# Reading the interface of a minibinder on a Frankia GAF protein

Target, a GAF domain-containing protein from unclassified Frankia: MRKLGRIETDIEEAMSGGGPRWPRPAEVREAGRRRHAAPVPDVLLSLDEEYGAVLALLDRSAAIERMVVGAPESAGVDMAWVGEPAGVDQIVLGRGVNMATEVLNGIVVPVGAGLGGKVLTARRPLWVSDYYGSSEITHDFAPQAAAEGIKAMIAVPIMHDGRVLGVLYGANRSWTQFGDRSVQALERMAARMATAQIVAERTQHAADVAAHEERRRLALELHDSVGAMLFTLGAGIRSLG

Starting binder, 66 residues: MSEKERFADAVYRFNAREIFPNAESFDEAEEVFGFVLESLPEEGRKRAIEIYREVEAEVKAERAAA

In silico complex, binder last:
């Protein structure tokens, strides 16, 4: 078969500054596709950017922030926020809804600290009708709570299969005896947040694995293409001799 | 169909397949999917919806047969 000879001739003419395009060998099992030898990092960086955009579509924090917006109306609370896991045995409080200040945003709440830290171990709804007067919680965050005017607080765990994914908080600027209706509404919302988080986490993991396999496959194809080009150049040089 | 389109389709299908077993109802599933849509670029939303509805129909058929 002389199709391979056409490829060698095309390379020689390209090296002399104006050759025709390469024919494809029909009987070589690999399609004889040729690409200019673009730097491998540029091609892989472009692929990472494309797959990265798809991978970013399930941001757990953004989903939680949108879901918490409905909590005041659903649960009859003045304000709401979520603490998300941050390393081992702690959560970090996010930006809430109906907050007068930013003082709670970014607070690190370890296990056992305050109402939310107690919920992390108790793994059930807890509340205090008088935050500052309660002996049932520590008051590590009393200055921040006071700056928001918080008087009563409720917290429920966001859980899936025994795993705590965060804490959903509600609070009122007046003394409040939280009842079953508010507790159940927050529990239902926490369940939906847990579903959204688990689905996002699993989808992100699966997409990460698939993206890594595709990058590895593309890198192997590029390596093979460079190898084929070097082999063809070597064969063409010998033919000149 | 491009490699990017196949990858996106696989992600959308996996996402939809994870929603239904983890939701207590089809109404909850749709609410969770609503948050997925809000995080997507505009150009991907139509395809994600198509795939979600396809998977939804598959799940309904599977549960009816069980």
């Amino acid at each position: 078969m002389r199709k391979l000879g056409r490829i060698e001739t095309d390379i020689e003419e390209a090296m002399s500054g104006g050759g025709p395009r390469w024919p494809r060998p029909a009987e070589v099992r690999e399609a004889g596709r040729r690409r200019h030898a673009a730097p491998v990092p540029d091609v892989l960086l472009s692929l990472d950017e494309e797959y990265g955009a798809v991978l970013a579509l399930l941001d757990r924090s953004a989903a939680i922030e949108r879901m918490v917006v409905g909590a005041p109306e659903s649960a009859g609370v003045d304000m709401a926020w979520v603490g998300e896991p941050a390393g081992v045995d702690q959560i970090v409080l996010g930006r809430g809804v109906n907050m007068a200040t930013e003082v709670l945003n970014g607070i690190v709440v370890p296990v056992g600290a305050g109402l939310g830290g107690k919920v992390l171990t108790a793994r059930r709804p807890l509340w205090v009708s008088d935050y500052y007067g309660s002996s049932e919680i520590t008051h590590d965050f009393a200055p921040q709570a006071a700056a928001e005017g918080i008087k009563a607080m409720i917290a429920v765990p966001i859980m899936h299969d025994g795993r705590v994914l965060g804490v959903l908080y509600g609070a009122n600027r007046s003394w409040t005896q939280f009842g079953d209706r508010s507790v159940q509404a927050l529990e239902r919302m926490a369940a939906r947040m847990a579903t959204a988080q688990i689905v996002a986490e699993r989808t992100q993991h699966a997409a990460d694995v698939a993206a890594h396999e595709e990058r590895r496959r593309l890198a192997l194809e590029l390596h093979d293409s460079v190898g084929a080009m070097l082999f063809t150049l070597g064969a063409g040089i010998r033919s000149l001799g | 169909m491009s490699e990017k389109e196949r990858f996106a389709d696989a992600v959308y299908r996996f996402n939809a397949r994870e929603i239904f077993p983890n939701a207590e109802s089809f109404d909850e599933a749709e609410e969770v999917f609503g948050f997925v849509l809000e995080s997507l670029p505009e150009e991907g939303r139509k395809r994600a919806i198509e795939i979600y509805r396809e998977v939804e129909a598959e799940v309904k058929a599977e549960r009816a047969a069980a």

The site is largely helical. Its nonpolar residues include Val54, Leu57, Met67 and Val199, and its charged ones include Glu50, Arg66, Arg192 and Arg202. The starting binder, our initial lead, lays its first two helices against this surface. Every structure and outcome here comes from computation, and none from measurement.

## 1. E31Q

What happens when E31Q removes a negative charge from the binder's second helix? Predicted binding is essentially unchanged, so the current lead stays. Glu31 forms a salt bridge with target Arg192, whereas the similarly sized Gln31 only rests against it. Contacts with target Arg66, Thr203 and Ala211 also slip elsewhere. The salt bridge seems to contribute little.

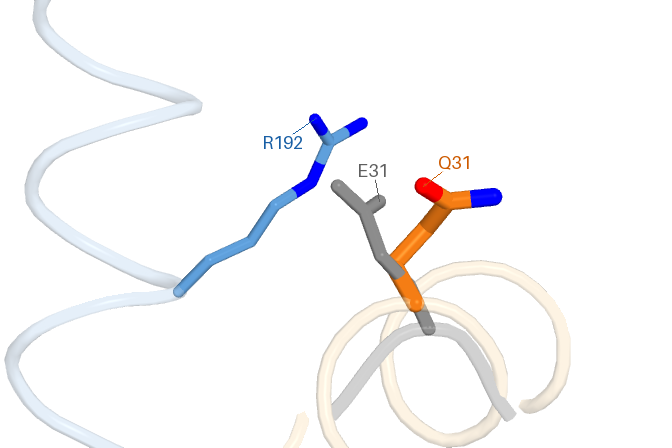
E31Q beside target Arg192, with the old side chain gray, the new one orange and target residues blue. Throughout, dashed lines are the polar contacts of just the one model drawn; only those that persist from model to model count as bonds in the text.

## 2. F14D

How does F14D, in the first helix, fare? Predicted binding is reduced, and the edit is dropped. The binder's Phe14 lies against target Arg202, Thr203 and Ala206, but the mutant cannot be placed reliably. Aspartate might attract the arginine, yet it probably cannot replace the ring's broad nonpolar surface.

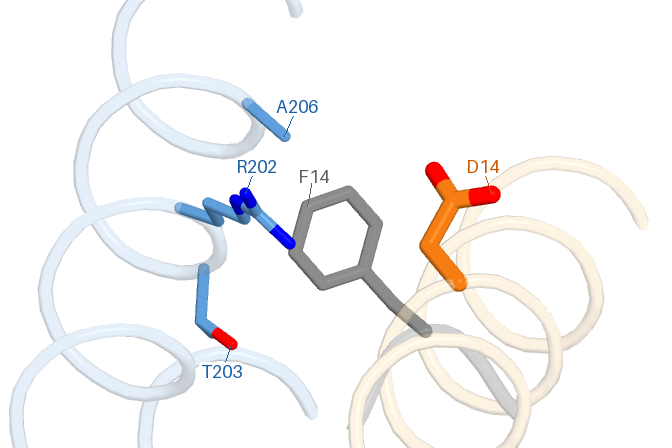
F14D with target Arg202, Thr203 and Ala206.

## 3. F14K

And the opposite charge, F14K? This mutant is set aside, its predicted binding greatly reduced. Its position on the target is uncertain too. Since both charges do harm, losing the ring is a likely shared cause, and repulsion from target Arg202 may add to the cost of lysine.

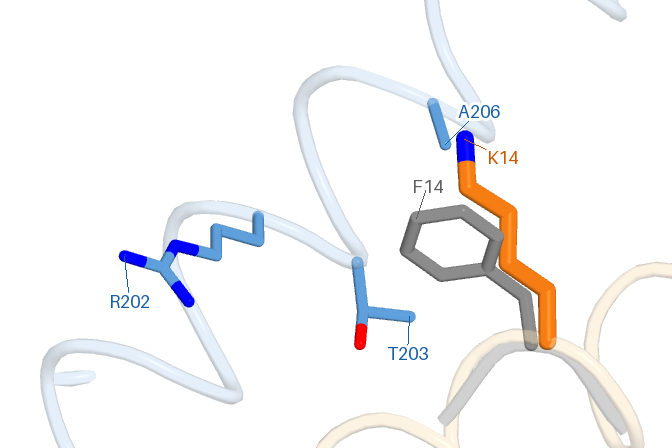
F14K laid onto the earlier pose, near target Arg202, Thr203 and Ala206.

## 4. S39G

What does S39G do at the end of the second helix? It leaves predicted binding about the same and is not kept. The binder's Ser39 hydrogen-bonds to the backbone of target Leu57, while Gly39 only grazes Leu57 and Arg66. That bond appears dispensable, perhaps because water can satisfy the same backbone group.

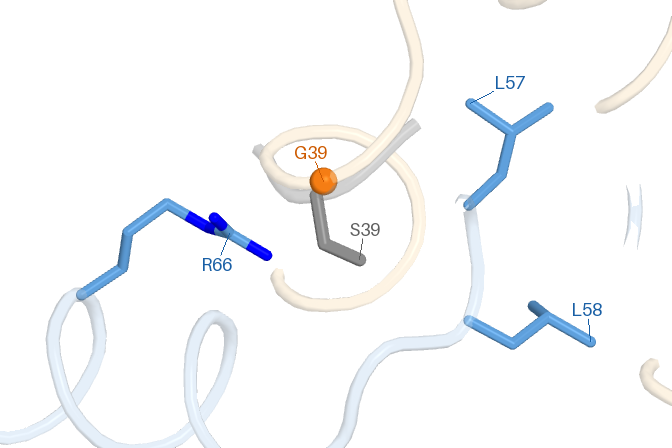
S39G with target Leu57, Leu58 and Arg66.

## 5. E18K and F35L

What follows from editing both helices, with E18K and F35L? Predicted binding is sharply reduced, and neither edit is retained. In the current lead, Glu18 touches target Val199 and forms a salt bridge with Arg202, while Phe35 leans on target Met67. The mutant has no dependable modelled placement. Charge reversal, loss of the ring or both could be responsible.

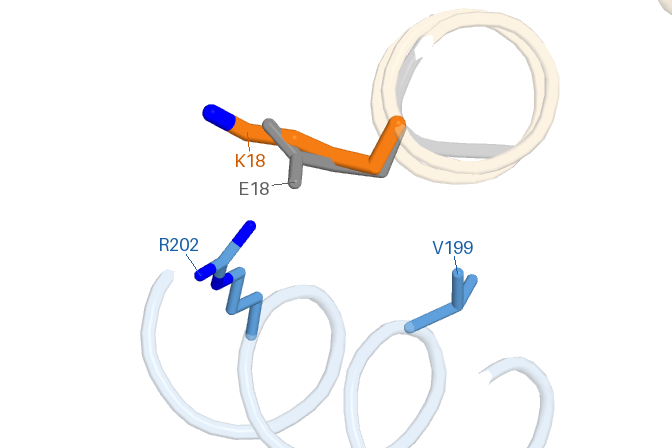
E18K laid onto the earlier pose, near target Val199 and Arg202.

## 6. E31R

Does reversing a charge with E31R matter? Hardly: predicted binding holds level, and the current lead remains. The binder's Arg31 still touches target Arg192, although like charges now replace the salt bridge. The binder shifts, and its Phe7 leaves target Ala211. With acidic, neutral and basic residues faring alike, position 31 seems indifferent to charge.

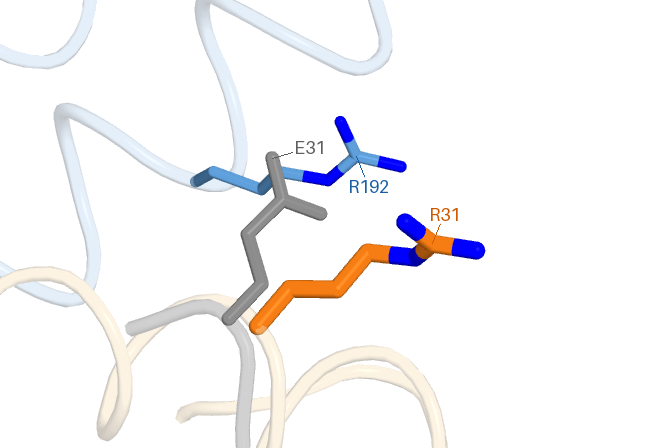
E31R beside target Arg192.

## 7. E28N and E38D

How does the second helix respond when E28N and E38D shorten two side chains? The pair reduces predicted binding and is discarded. The binder's Glu28 had touched target Arg192 and hydrogen-bonded to Thr195, and its Glu38 had rested on target Arg66. Shorter residues may fail to reach these partners, but the mutant's placement is unclear and neither edit is tested alone.

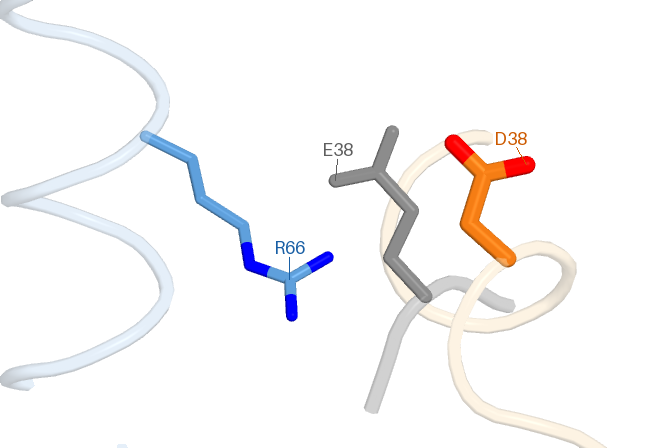
E38D laid onto the earlier pose, near target Arg66.

## 8. E18D

What about E18D, which keeps the charge and removes one methylene group? Predicted binding is greatly reduced, so Glu18 stays in the binder. No trustworthy arrangement emerges for the mutant. A plausible reading is that aspartate is too short to lie along target Val199 and Arg202 as glutamate does. Negative charge alone appears insufficient.

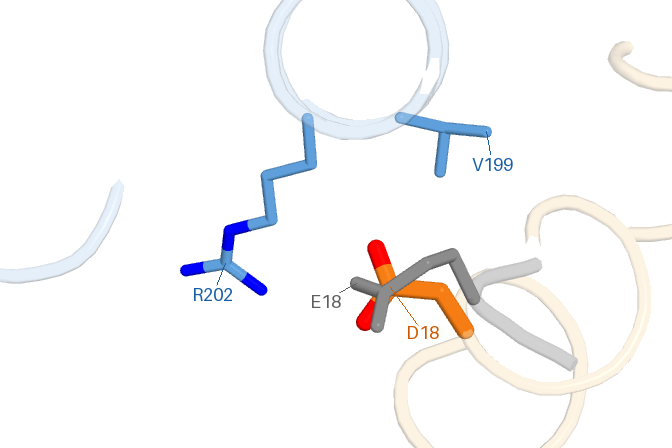
E18D laid onto the earlier pose, near target Val199 and Arg202.

## 9. N15Y

What comes of placing a ring in the first helix with N15Y? Predicted binding is greatly improved, and this mutant becomes the current lead. The binder's Asn15 touched and hydrogen-bonded to target Thr203. Tyr15 gives up that bond but spans Leu57, Val199 and Thr203, probably burying more nonpolar surface.

The binder also resettles. Its Val32 gains contact with target Met67 and Arg192, while its Ser39 loses the bond to the Leu57 backbone. Some of the benefit may come from this wider adjustment.

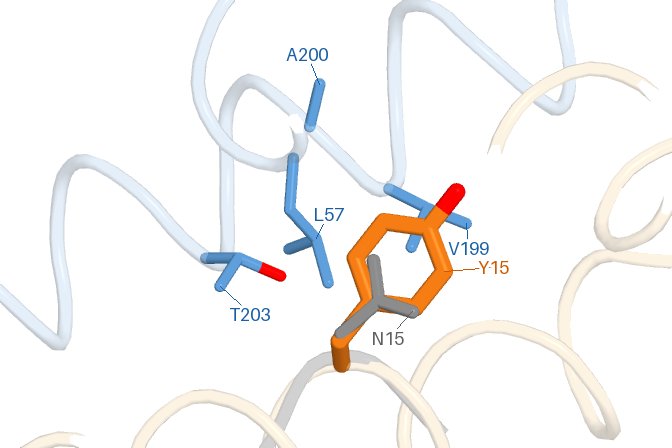
N15Y with target Leu57, Val199, Ala200 and Thr203, the old binder laid onto the new pose.

## 10. L40M

How does L40M play out in the loop after the second helix? It improves predicted binding and joins N15Y in the current lead. The binder's Leu40 touched target Ala56 and Leu57. As the binder shifts, Met40 keeps both and adds Ala53. Methionine's longer, unbranched chain may follow the surface over these small alanines more closely.

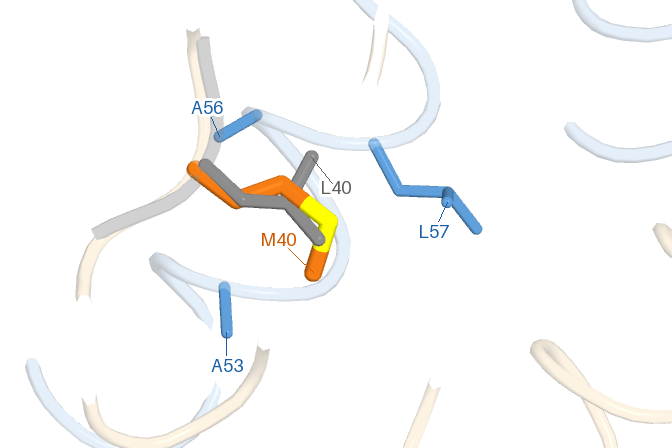
L40M with target Ala53, Ala56 and Leu57, the old binder laid onto the new pose.

## 11. K4S

Does K4S, early in the first helix, make a difference? Predicted binding is practically unchanged, and the edit is left behind. The binder's Lys4 rests on target Leu47 and Glu50, whereas Ser4 reaches only Glu50. Lysine's length and charge apparently add little here.

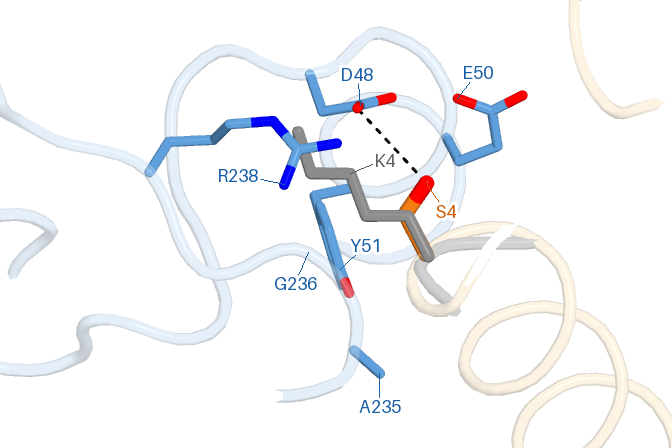
K4S near target Asp48, Glu50 and Tyr51, the old binder laid onto the new pose.

## 12. E18H

Where does E18H leave the design? Predicted binding stays about level, so the current lead keeps Glu18. His18 lies against target Arg202 without the salt bridge or the Val199 contact. The binder moves: its Pro41 meets target Gly52, its Phe14 leaves Thr203, and its Asn22 loses a backbone hydrogen bond with Thr195.

The salt bridge therefore looks optional, at least with Tyr15 and Met40 present. Histidine may offer reach that aspartate lacks, though E18D was tested on an earlier lead.

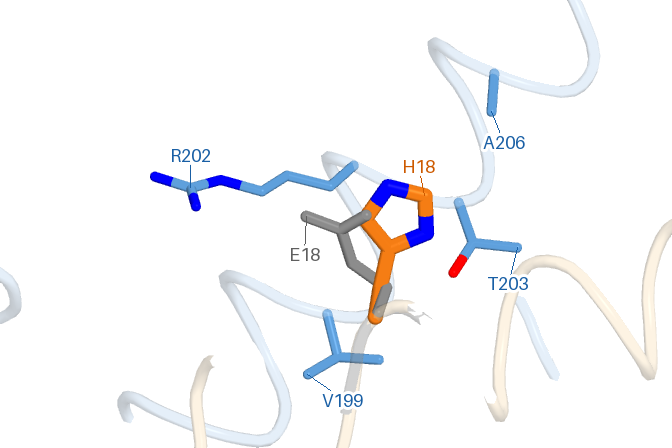
E18H with target Val199, Arg202, Thr203 and Ala206, the old binder laid onto the new pose.

## 13. S39G and E43R

What if S39G is paired with E43R in the third helix? Predicted binding is improved, and both edits enter the current lead. The binder's Glu43 had no lasting partner on the target, but Arg43 forms a salt bridge with Glu50. Its Ser39, by now hydrogen-bonded to target Arg66, becomes a glycine that just brushes Ala56 and Arg66. As the binder shifts, a backbone hydrogen bond with Arg66 passes from its Glu38 to its Phe35.

The new salt bridge is a tempting explanation, since S39G alone was neutral. That was on a different lead, however, so the credit belongs to the pair.

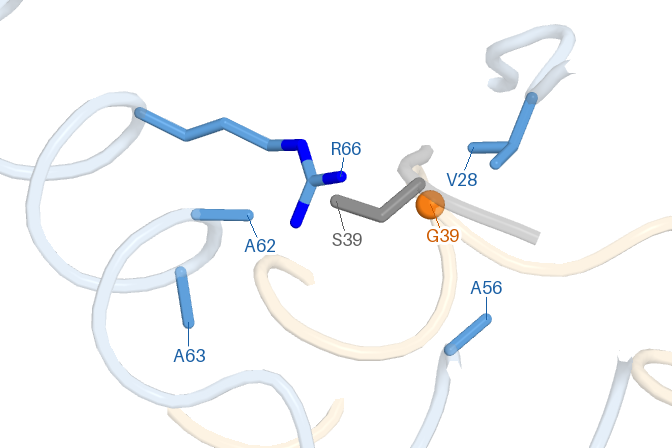
S39G near target Ala56, Ala62, Ala63 and Arg66.

## 14. E54N

What is the effect of E54N, farther along the third helix? There is no appreciable change in predicted binding, and the edit is not adopted. The binder moves, but neither its Glu54 nor the replacement Asn54 consistently touches the target, which probably explains the tolerance.

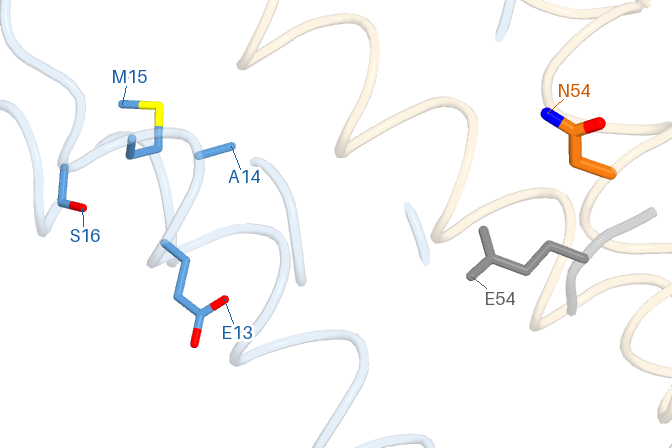
E54N with target Glu13, Ala14, Met15 and Ser16.

## 15. K4T

How does the small, branched side chain of K4T compare? Predicted binding is effectively unchanged, and the current lead stands. There, Lys4 now touches target Glu50 and Tyr51 and forms a salt bridge with Asp48. Thr4 meets Leu47 and Glu50 instead, and a shift brings the binder's Arg17 near the like-charged target Arg6. The contacts do not explain why these changes cost so little, but the result agrees with K4S.

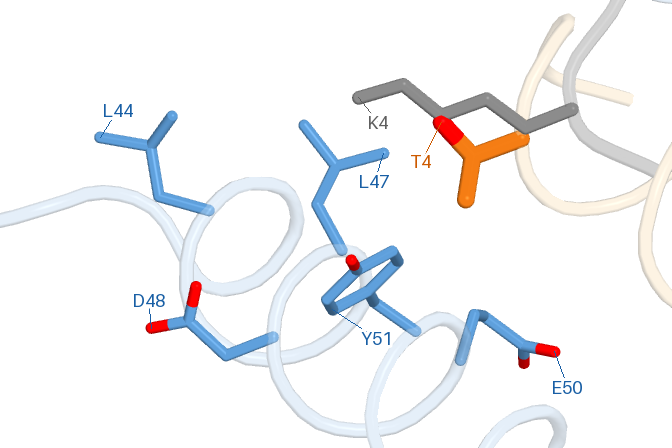
K4T near target Leu47, Asp48, Glu50 and Tyr51.

## What this target wants from a binder

The best design overall is mutant 13, carrying N15Y, S39G, L40M and E43R. Its predicted binding is greatly improved over the start, and its interface is modelled with confidence.

Final sequence: MSEKERFADAVYRFYAREIFPNAESFDEAEEVFGFVLEGMPERGRKRAIEIYREVEAEVKAERAAA

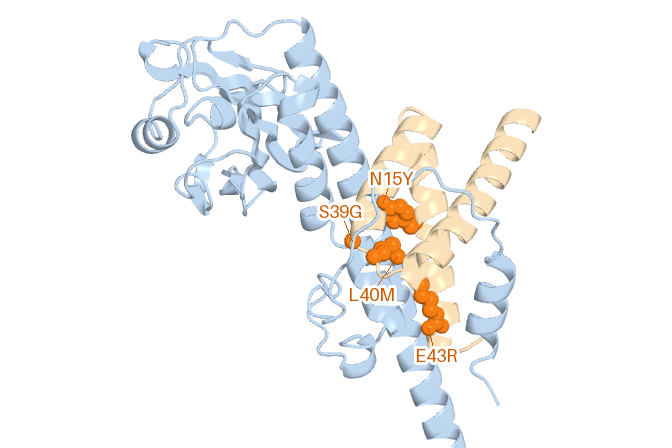
The final complex, with the target pale blue, the binder pale orange and side chains that differ from the start as orange spheres.

The predictions favor aromatic residues at the middle of the binder's first helix: Phe14 against target Thr203 and Ala206, and Tyr15 across Leu57, Val199 and Thr203. Binder position 18 seems to need a side chain that can lie against target Arg202, as glutamate and histidine do. In the loop, flexible, nonpolar Met40 is preferred over leucine for covering target Ala53, Ala56 and Leu57. The binder's Gly39 and Arg43 are favored together, with the arginine facing target Glu50.

The predictions argue against aspartate or lysine at binder position 14, aspartate at 18, and the pairs E18K with F35L and E28N with E38D. Binder positions 4, 31 and 54 tolerate the edits tried, even where a salt bridge disappears. On this surface, modelled binding appears to depend more on side-chain reach and nonpolar coverage than on preserving every charge pair.